Substitutions in a minibinder against a RidA family protein

Target, a RidA family protein from a Gammaproteobacteria bacterium: MRPLLLLILTWLLTSPALADQHVQHIVSEQAAALRLPFSDGVQVGNIIFMSGTLGVTPADFKLVSGGITTETHQIFANMKALLASQNASLSDIFKCTVMMRDIAEWPKFNEIYVTYFPGDKPARSAFGANGLALGAAVEMECWATAGSD

Starting design, a minibinder of 64 residues: MKVYTYLELIELLKENNVEDVELGELESDSDDDYYYYYQELAFIDKNGDEQQVLLKLYKRRKRQ

This is the structural model for those sequences.
Amino acid sequence: MRPLLLLILTWLLTSPALADQHVQHIVSEQAAALRLPFSDGVQVGNIIFMSGTLGVTPADFKLVSGGITTETHQIFANMKALLASQNASLSDIFKCTVMMRDIAEWPKFNEIYVTYFPGDKPARSAFGANGLALGAAVEMECWATAGSD
Amino acid sequence: MKVYTYLELIELLKENNVEDVELGELESDSDDDYYYYYQELAFIDKNGDEQQVLLKLYKRRKRQ
């Protein structure tokens, strides 16, 4: 009886210390060159918090033409590039918030969105907003687990 | 392929009157200290020739 209580106590006393939480800013070359007032993402512990992402190309930072369909594809390309830089992928996304200029486009957005999550789906909120930056049709903020090196 | 920063690419596209850029694959590289991540791009130059280049996107320091 006594040795078991000591082993349980030593297990509790030898538990790894809580890791120091630090913030790592993820800034694209584009965001730095443009002196944007935000990071592309932030990692805290093993969680990547991506900024709201628009359907802009990395080439010229202009919104792709074609409305919500083309913008959604470009958003996923941009998130994929950020996540790849952290040894992560779209399958590591566990939460998204979707902001639409027009909530009536929700079904059209979903037709594209589901193609990027063939397995388990992230948790999701989706809603209409009173306009988005650059006149975008859609903006997405997703959070992911970080990859390991 | 030649590697461009964002500001260098903007100048190159302007000099060639490029309206459309086609995105290709993501490419990566590394040295002793850093991982590098690039976007392949394609466009038609002012002479009508297809050009393929790399755009810098991200740089990440290797853990020590």

The site on the target takes in the stretch from Ile26 to Leu34, a loop containing Pro58, Ala59 and Asp60, a helix bearing Ala81, Leu82 and Ser85, and the terminal Asp149. The binder faces it with one helix and three strands. All structures and outcomes here are computed rather than measured, and real binding may differ.

Each step makes a substitution in the working design, which is the best design so far.

1. Problem: What is the predicted binding verdict on L55V? Solution: Unfavorable, with much weaker binding expected. Leu55, on the binder's third strand, rests against target Pro58, whereas the valine variant cannot be placed on the target with confidence. The shorter branch may fail to reach the proline ring, but no reliable contacts confirm this. Leu55 stays.

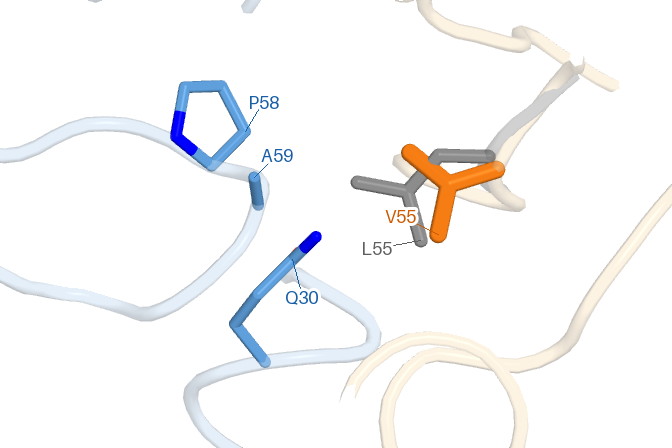
L55V beside target Gln30, Pro58 and Ala59, with the old side chain gray, the new one orange and target residues blue. In every panel, a dashed line is a polar contact in that particular model; the text counts only contacts that most of the models share.

2. Problem: What consequence does I10Q have for modelled binding? Solution: It becomes stronger. On the binder's helix, Ile10 lay against target Asp60, while Gln10 hydrogen-bonds to the backbone of target Ala59. An amide probably suits this loop's polar backbone better than a hydrocarbon does, even though binder Tyr6 loses its hydrogen bond to the target's Asp60 backbone. I10Q joins the working design.

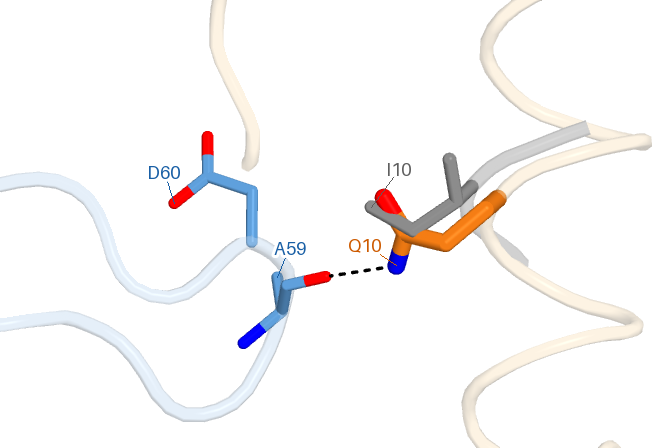
I10Q with target Ala59 and Asp60.

3. Problem: Does the K56R variant retain, exceed or fall short of the working design's predicted binding? Solution: It retains it. Arginine keeps the lysine's contact with target Glu29 and adds a salt bridge, but binder Val21 and Tyr58 lose touch with target Ala59 and Ala81, respectively. These changes may cancel. Lys56 stays.

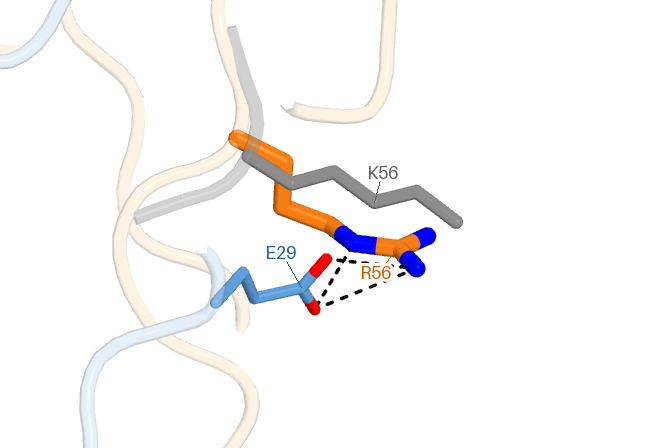
K56R with target Glu29.

4. Problem: What is the computed verdict on L7K? Solution: Indifferent, with no real change in predicted binding. Both side chains reach from the binder's helix to target Ala33, so lysine's hydrocarbon stem apparently stands in for leucine. Leu7 is kept.

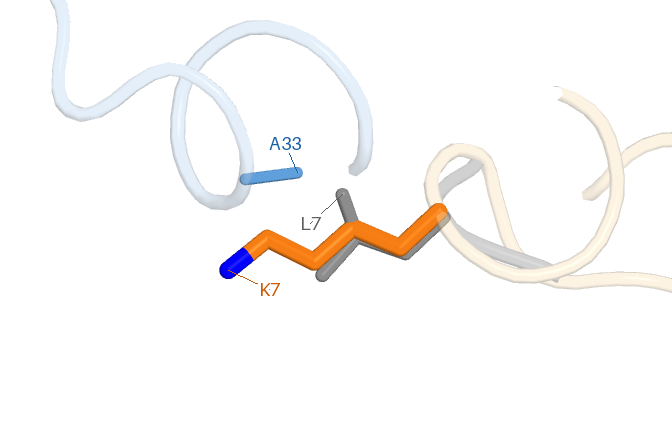
L7K with target Ala33.

5. Problem: What does Y37A do to expected binding? Solution: It weakens it. Tyr37, on the binder's second strand, lies against target Ser85, while alanine only grazes target Ala81. Binder Arg60 and Arg63 gain hydrogen bonds to target Gln86 and Asp149, respectively, which seemingly cannot offset the lost packing. Tyr37 stays.

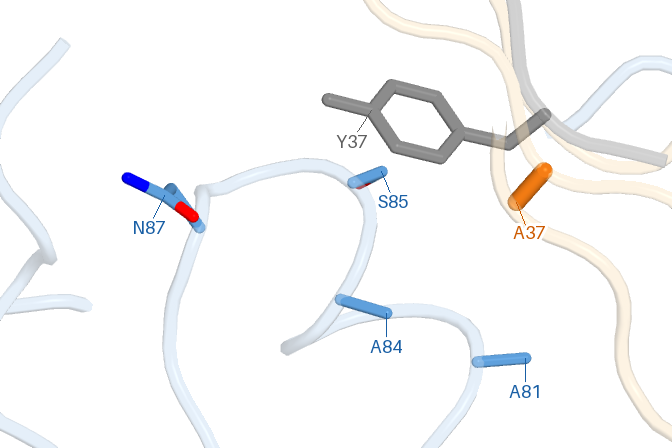
Y37A with target Ala81, Ala84, Ser85 and Asn87.

6. Problem: Does L23N match, exceed or fall short of the working design in modelled binding? Solution: It matches it. This first-strand position trades packing against target Pro58 for a hydrogen bond to target Gln74. Binder Gln39 also replaces binder Leu57 against the proline, and the exchange appears even. Leu23 is kept.

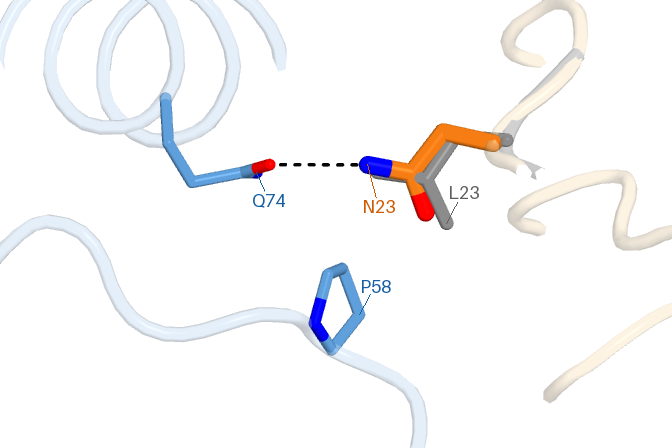
L23N with target Pro58 and Gln74.

7. Problem: What is the predicted verdict on L23V? Solution: Indifferent, with about the same binding expected. Valine meets target Thr57 in place of Pro58, and binder Gln39 again takes over from binder Leu57 at the proline. The position seems to tolerate both polar and nonpolar side chains. Leu23 remains.

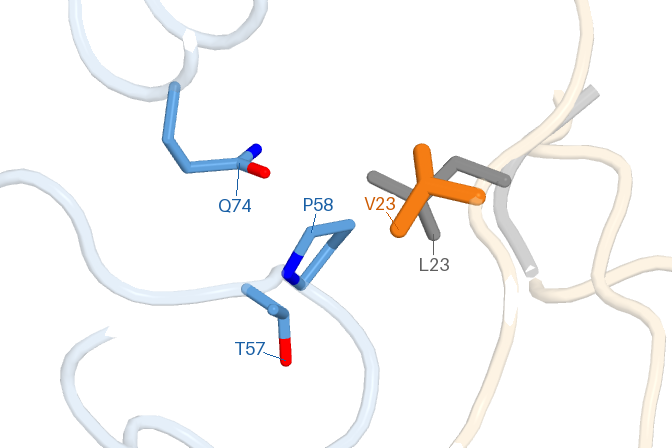
L23V with target Thr57, Pro58 and Gln74.

8. Problem: What consequence does Y37F have for computed binding? Solution: Essentially none. Phenylalanine preserves the contact with target Ser85 and adds neighboring Ala84, suggesting that the tyrosine hydroxyl contributes little here. The working design is unchanged.

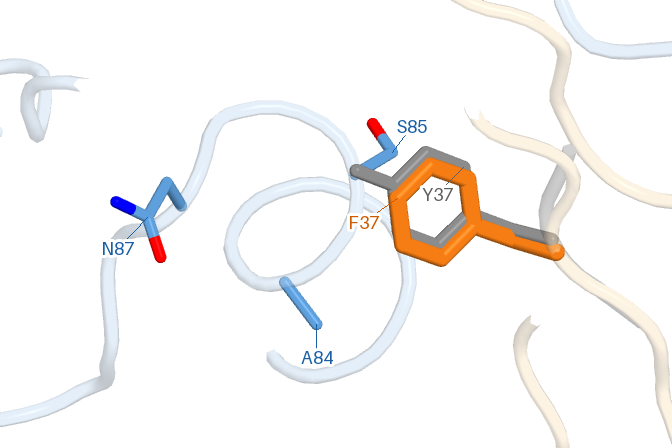
Y37F with target Ala84, Ser85 and Asn87.

9. Problem: Does L41Q retain, exceed or fall short of the working design's predicted binding? Solution: It falls short. Either residue on the binder's second strand only brushes target Ala59. Binder Gln10 gains contact with target Asp60, and binder Val21 leaves target Ala59. These shifts do not clearly explain the result, though leucine may support the binder's own hydrophobic core. Leu41 stays.

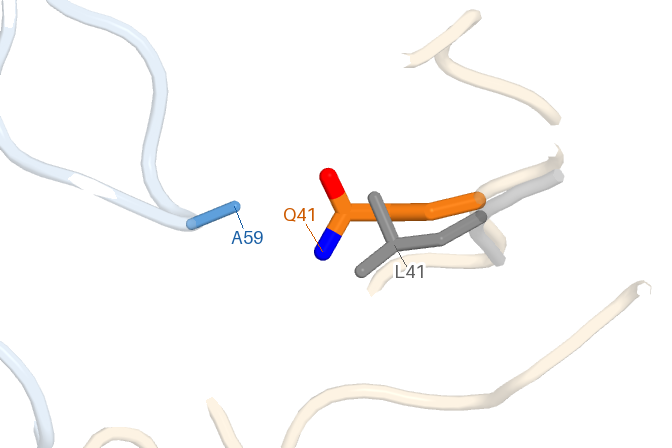
L41Q with target Ala59.

10. Problem: What is the modelled verdict on Y58L? Solution: Unfavorable, with far weaker predicted binding. From the binder's third strand, Tyr58 spans target Ile26, Val27 and Ser28 as well as the target helix at Ala81, Leu82 and Ser85. Leucine keeps only the serines, probably because it lacks the reach and broad ring needed to cover the nonpolar residues. Tyr58 is kept.

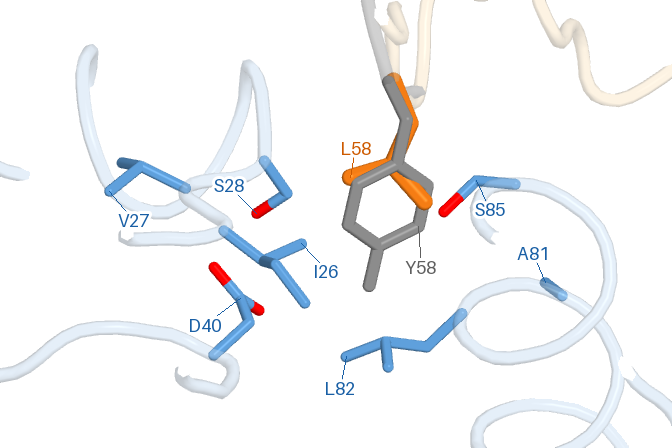
Y58L with target Ile26, Val27, Ser28, Asp40, Ala81, Leu82 and Ser85.

11. Problem: How does Y37T affect predicted binding? Solution: It strengthens it. Threonine lies against target Ser85, as tyrosine did. Elsewhere, hydrogen bonds return between binder Tyr6 and target Asp60 and between binder Lys56 and target Gln30, and binder Tyr58 reaches target Asp40. A compact residue that still meets the serine may let the wider interface settle closer. Y37T joins I10Q in the working design.

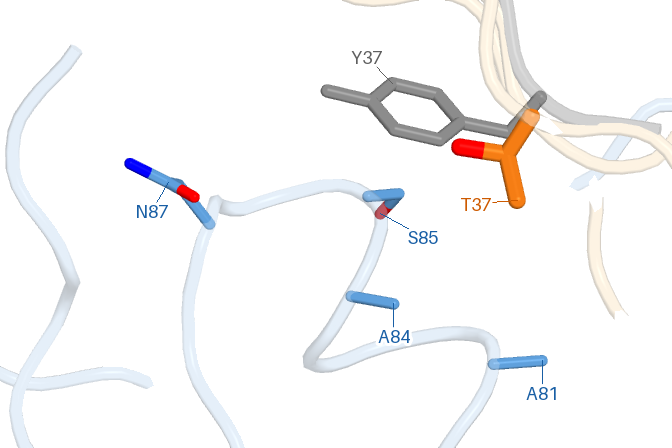
Y37T with target Ala81, Ala84, Ser85 and Asn87.

12. Problem: With Y37T in place, does K56R retain, exceed or fall short of the working design's expected binding? Solution: It retains it. The salt bridge to target Glu29 forms again, but the backbone hydrogen bond to target Gln30 goes. Binder Tyr6 loses its hydrogen bonds to target Glu29 and Asp60, and binder Tyr58 leaves target Asp40. The charge pair may merely repay these losses. Lys56 remains.

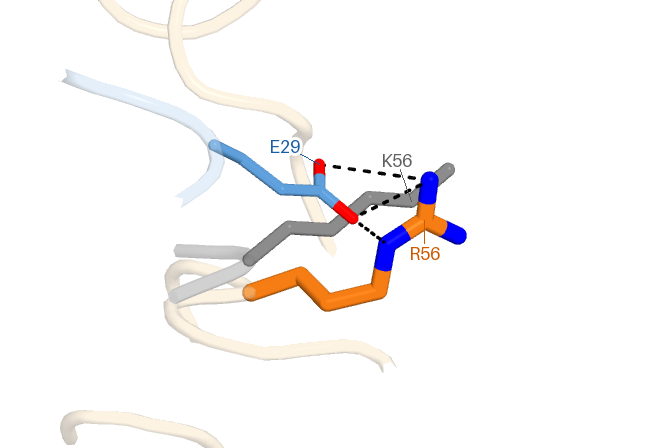
K56R beside target Glu29.

13. Problem: What is the computed verdict on L13M? Solution: Indifferent, with no real change in expected binding. Leucine and methionine alike only skim target Ala59 from the binder's helix, so this nonpolar swap probably has little to act on. Leu13 stays.

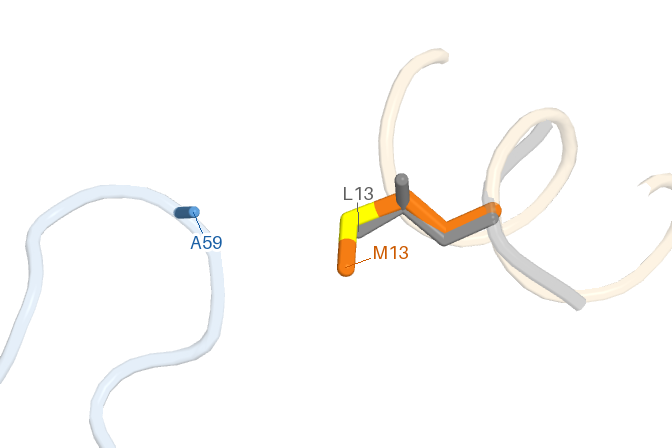
L13M with target Ala59.

14. Problem: What consequence does R60A have for modelled binding? Solution: It becomes much weaker. Arg60, on the binder's third strand, hydrogen-bonds to the target's Ser85 backbone, lies along target Gln86 and forms a salt bridge with target Asp149. Alanine is left with only glancing contact, and among other shifts binder Tyr35 and Thr37 leave target Asp149 and Ser85, respectively. Arginine's length and charge probably both matter. Arg60 is kept.

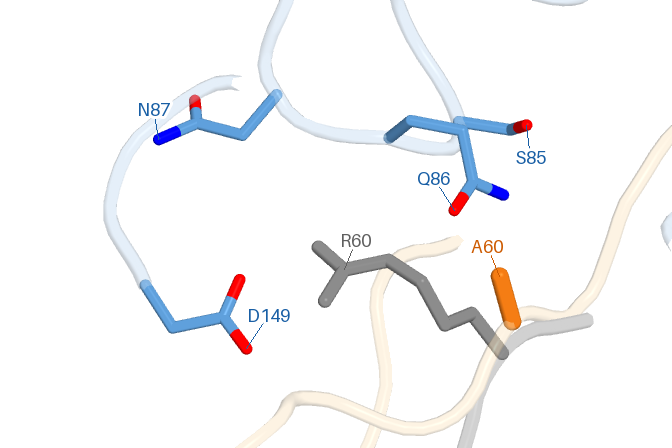
R60A with target Ser85, Gln86, Asn87 and Asp149.

15. Problem: Does Y6K match, exceed or fall short of the working design's predicted binding? Solution: It falls far short. On the binder's helix, Tyr6 nestles among target Gln30, Ala33, Leu34 and Asp60, with backbone-involving hydrogen bonds to target Glu29 and Asp60. Lysine loses those bonds and the nonpolar partners, while binder Leu7, Gln10 and Val21 also lose contacts. The ring seems to seat the helix as a flexible, charged chain cannot. Tyr6 stays.

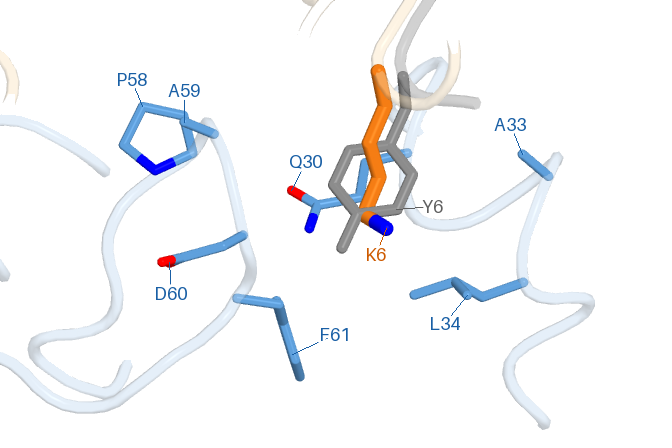
Y6K with target Gln30, Ala33, Leu34 and the Pro58 to Phe61 loop.

16. Problem: What is the predicted verdict on L26A? Solution: Unfavorable, with weaker binding expected. Leu26, on the binder's first strand, covers target Lys80 and Ala81, whereas alanine scarcely reaches the latter. Binder Thr37 also leaves target Ser85. New contacts elsewhere apparently do not replace this packing along the target helix. Leu26 remains.

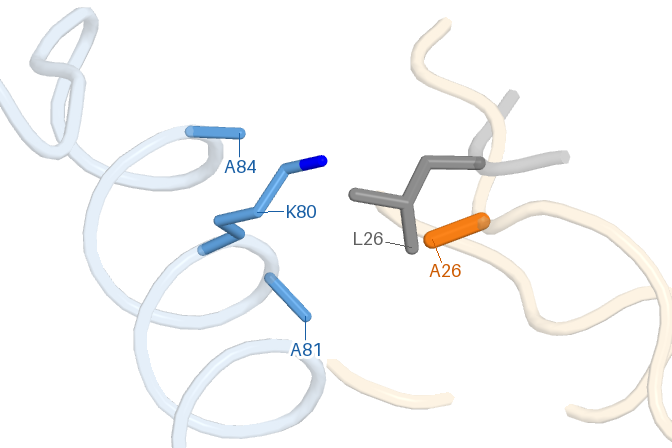
L26A with target Lys80, Ala81 and Ala84.

17. Problem: What does T5H do to computed binding? Solution: It weakens it. Both residues sit just before the binder's helix and hardly meet target Glu29. Binder Tyr6 and Lys56 lose backbone hydrogen bonds to target Glu29 and Gln30, respectively, and binder Tyr58 leaves target Asp40. Histidine may disturb the fit indirectly, but step 12 tolerates similar losses, so the cause is uncertain. Thr5 stays.

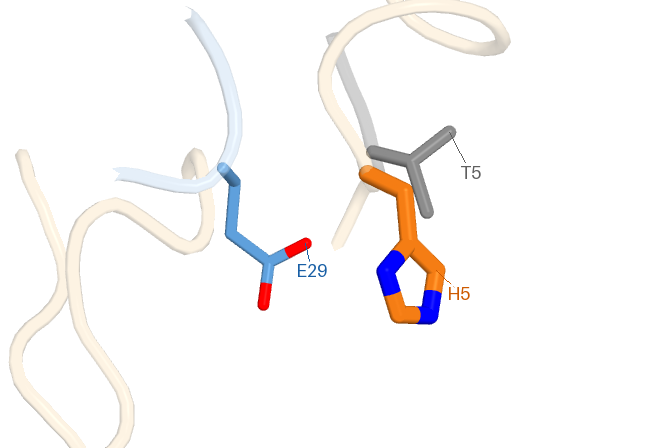
T5H with target Glu29.

18. Problem: Does L9Y retain, exceed or fall short of the working design's modelled binding? Solution: It falls short by a wide margin. Tyrosine meets target Ala59 as leucine did, but binder Tyr6, a helical turn away, loses its hydrogen bonds to target Glu29 and Asp60 and its packing against the latter. The added bulk may push the helix off the target loop. Leu9 is kept.

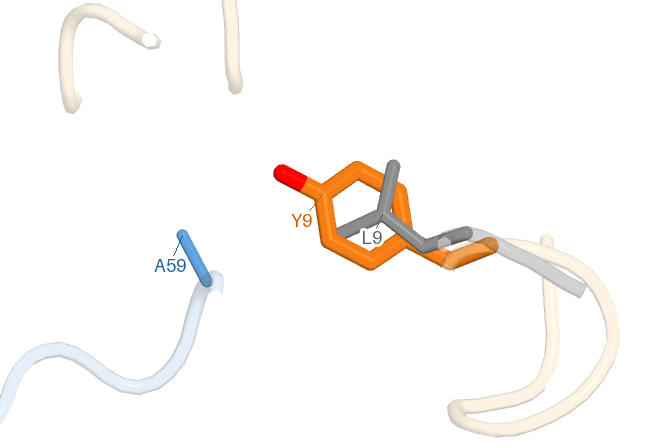
L9Y with target Ala59.

19. Problem: What is the computed verdict on Y58T? Solution: Unfavorable, with much weaker binding predicted. Threonine only brushes target Ile26, Val27, Ser28, Leu82 and Ser85, and loses target Asp40 and Ala81 altogether. As with leucine, a smaller side chain seems unable to fill the space the ring occupies. Tyr58 stays.

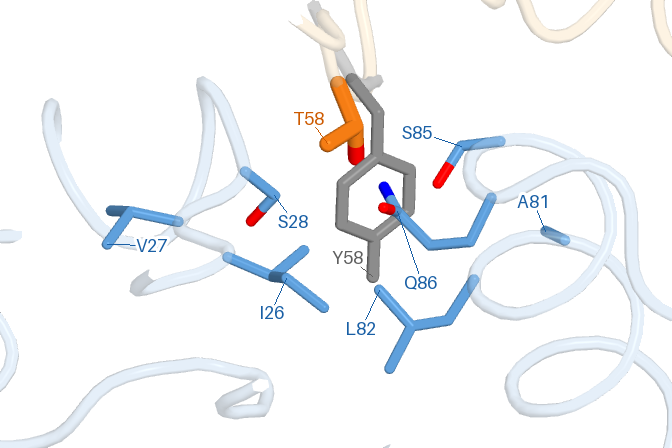
Y58T with target Ile26, Val27, Ser28, Ala81, Leu82 and Ser85.

The best design overall carries I10Q+Y37T. Its interface is modelled with confidence, and it is predicted to bind far better than the starting design.

Final design: MKVYTYLELQELLKENNVEDVELGELESDSDDDYYYTYQELAFIDKNGDEQQVLLKLYKRRKRQ

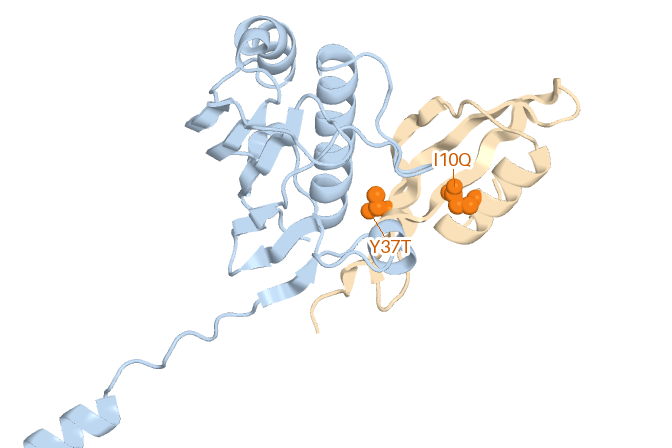
The final complex, with the target pale blue, the binder pale orange and the I10Q+Y37T side chains as orange spheres.

Against this target, the predictions favor a binder with aromatic anchors at positions 6 and 58. Binder Tyr6 bridges target Ala33 and Leu34 to the target's Asp60 loop, and binder Tyr58 lies between target Ile26 to Ser28 and the helix carrying Leu82. A long, positive side chain at binder position 60 is favored for reaching target Ser85 and Asp149. Leucines suit binder positions 55, 9 and 26, against target Pro58, Ala59 and Ala81, respectively. The modelled gains come from glutamine at binder position 10, bonding to the target's Ala59 backbone, and compact threonine at binder position 37, against target Ser85.

The predictions argue against giving up either anchoring ring, shortening binder Leu26, Leu55 or Arg60, or cutting binder position 37 back to alanine. They also disfavor bulky rings at binder positions 5 and 9 and polar glutamine at 41. Binder positions 7, 13, 23 and 56 accept the substitutions tried without benefit, so an extra salt bridge or hydrogen bond does not by itself ensure stronger predicted binding.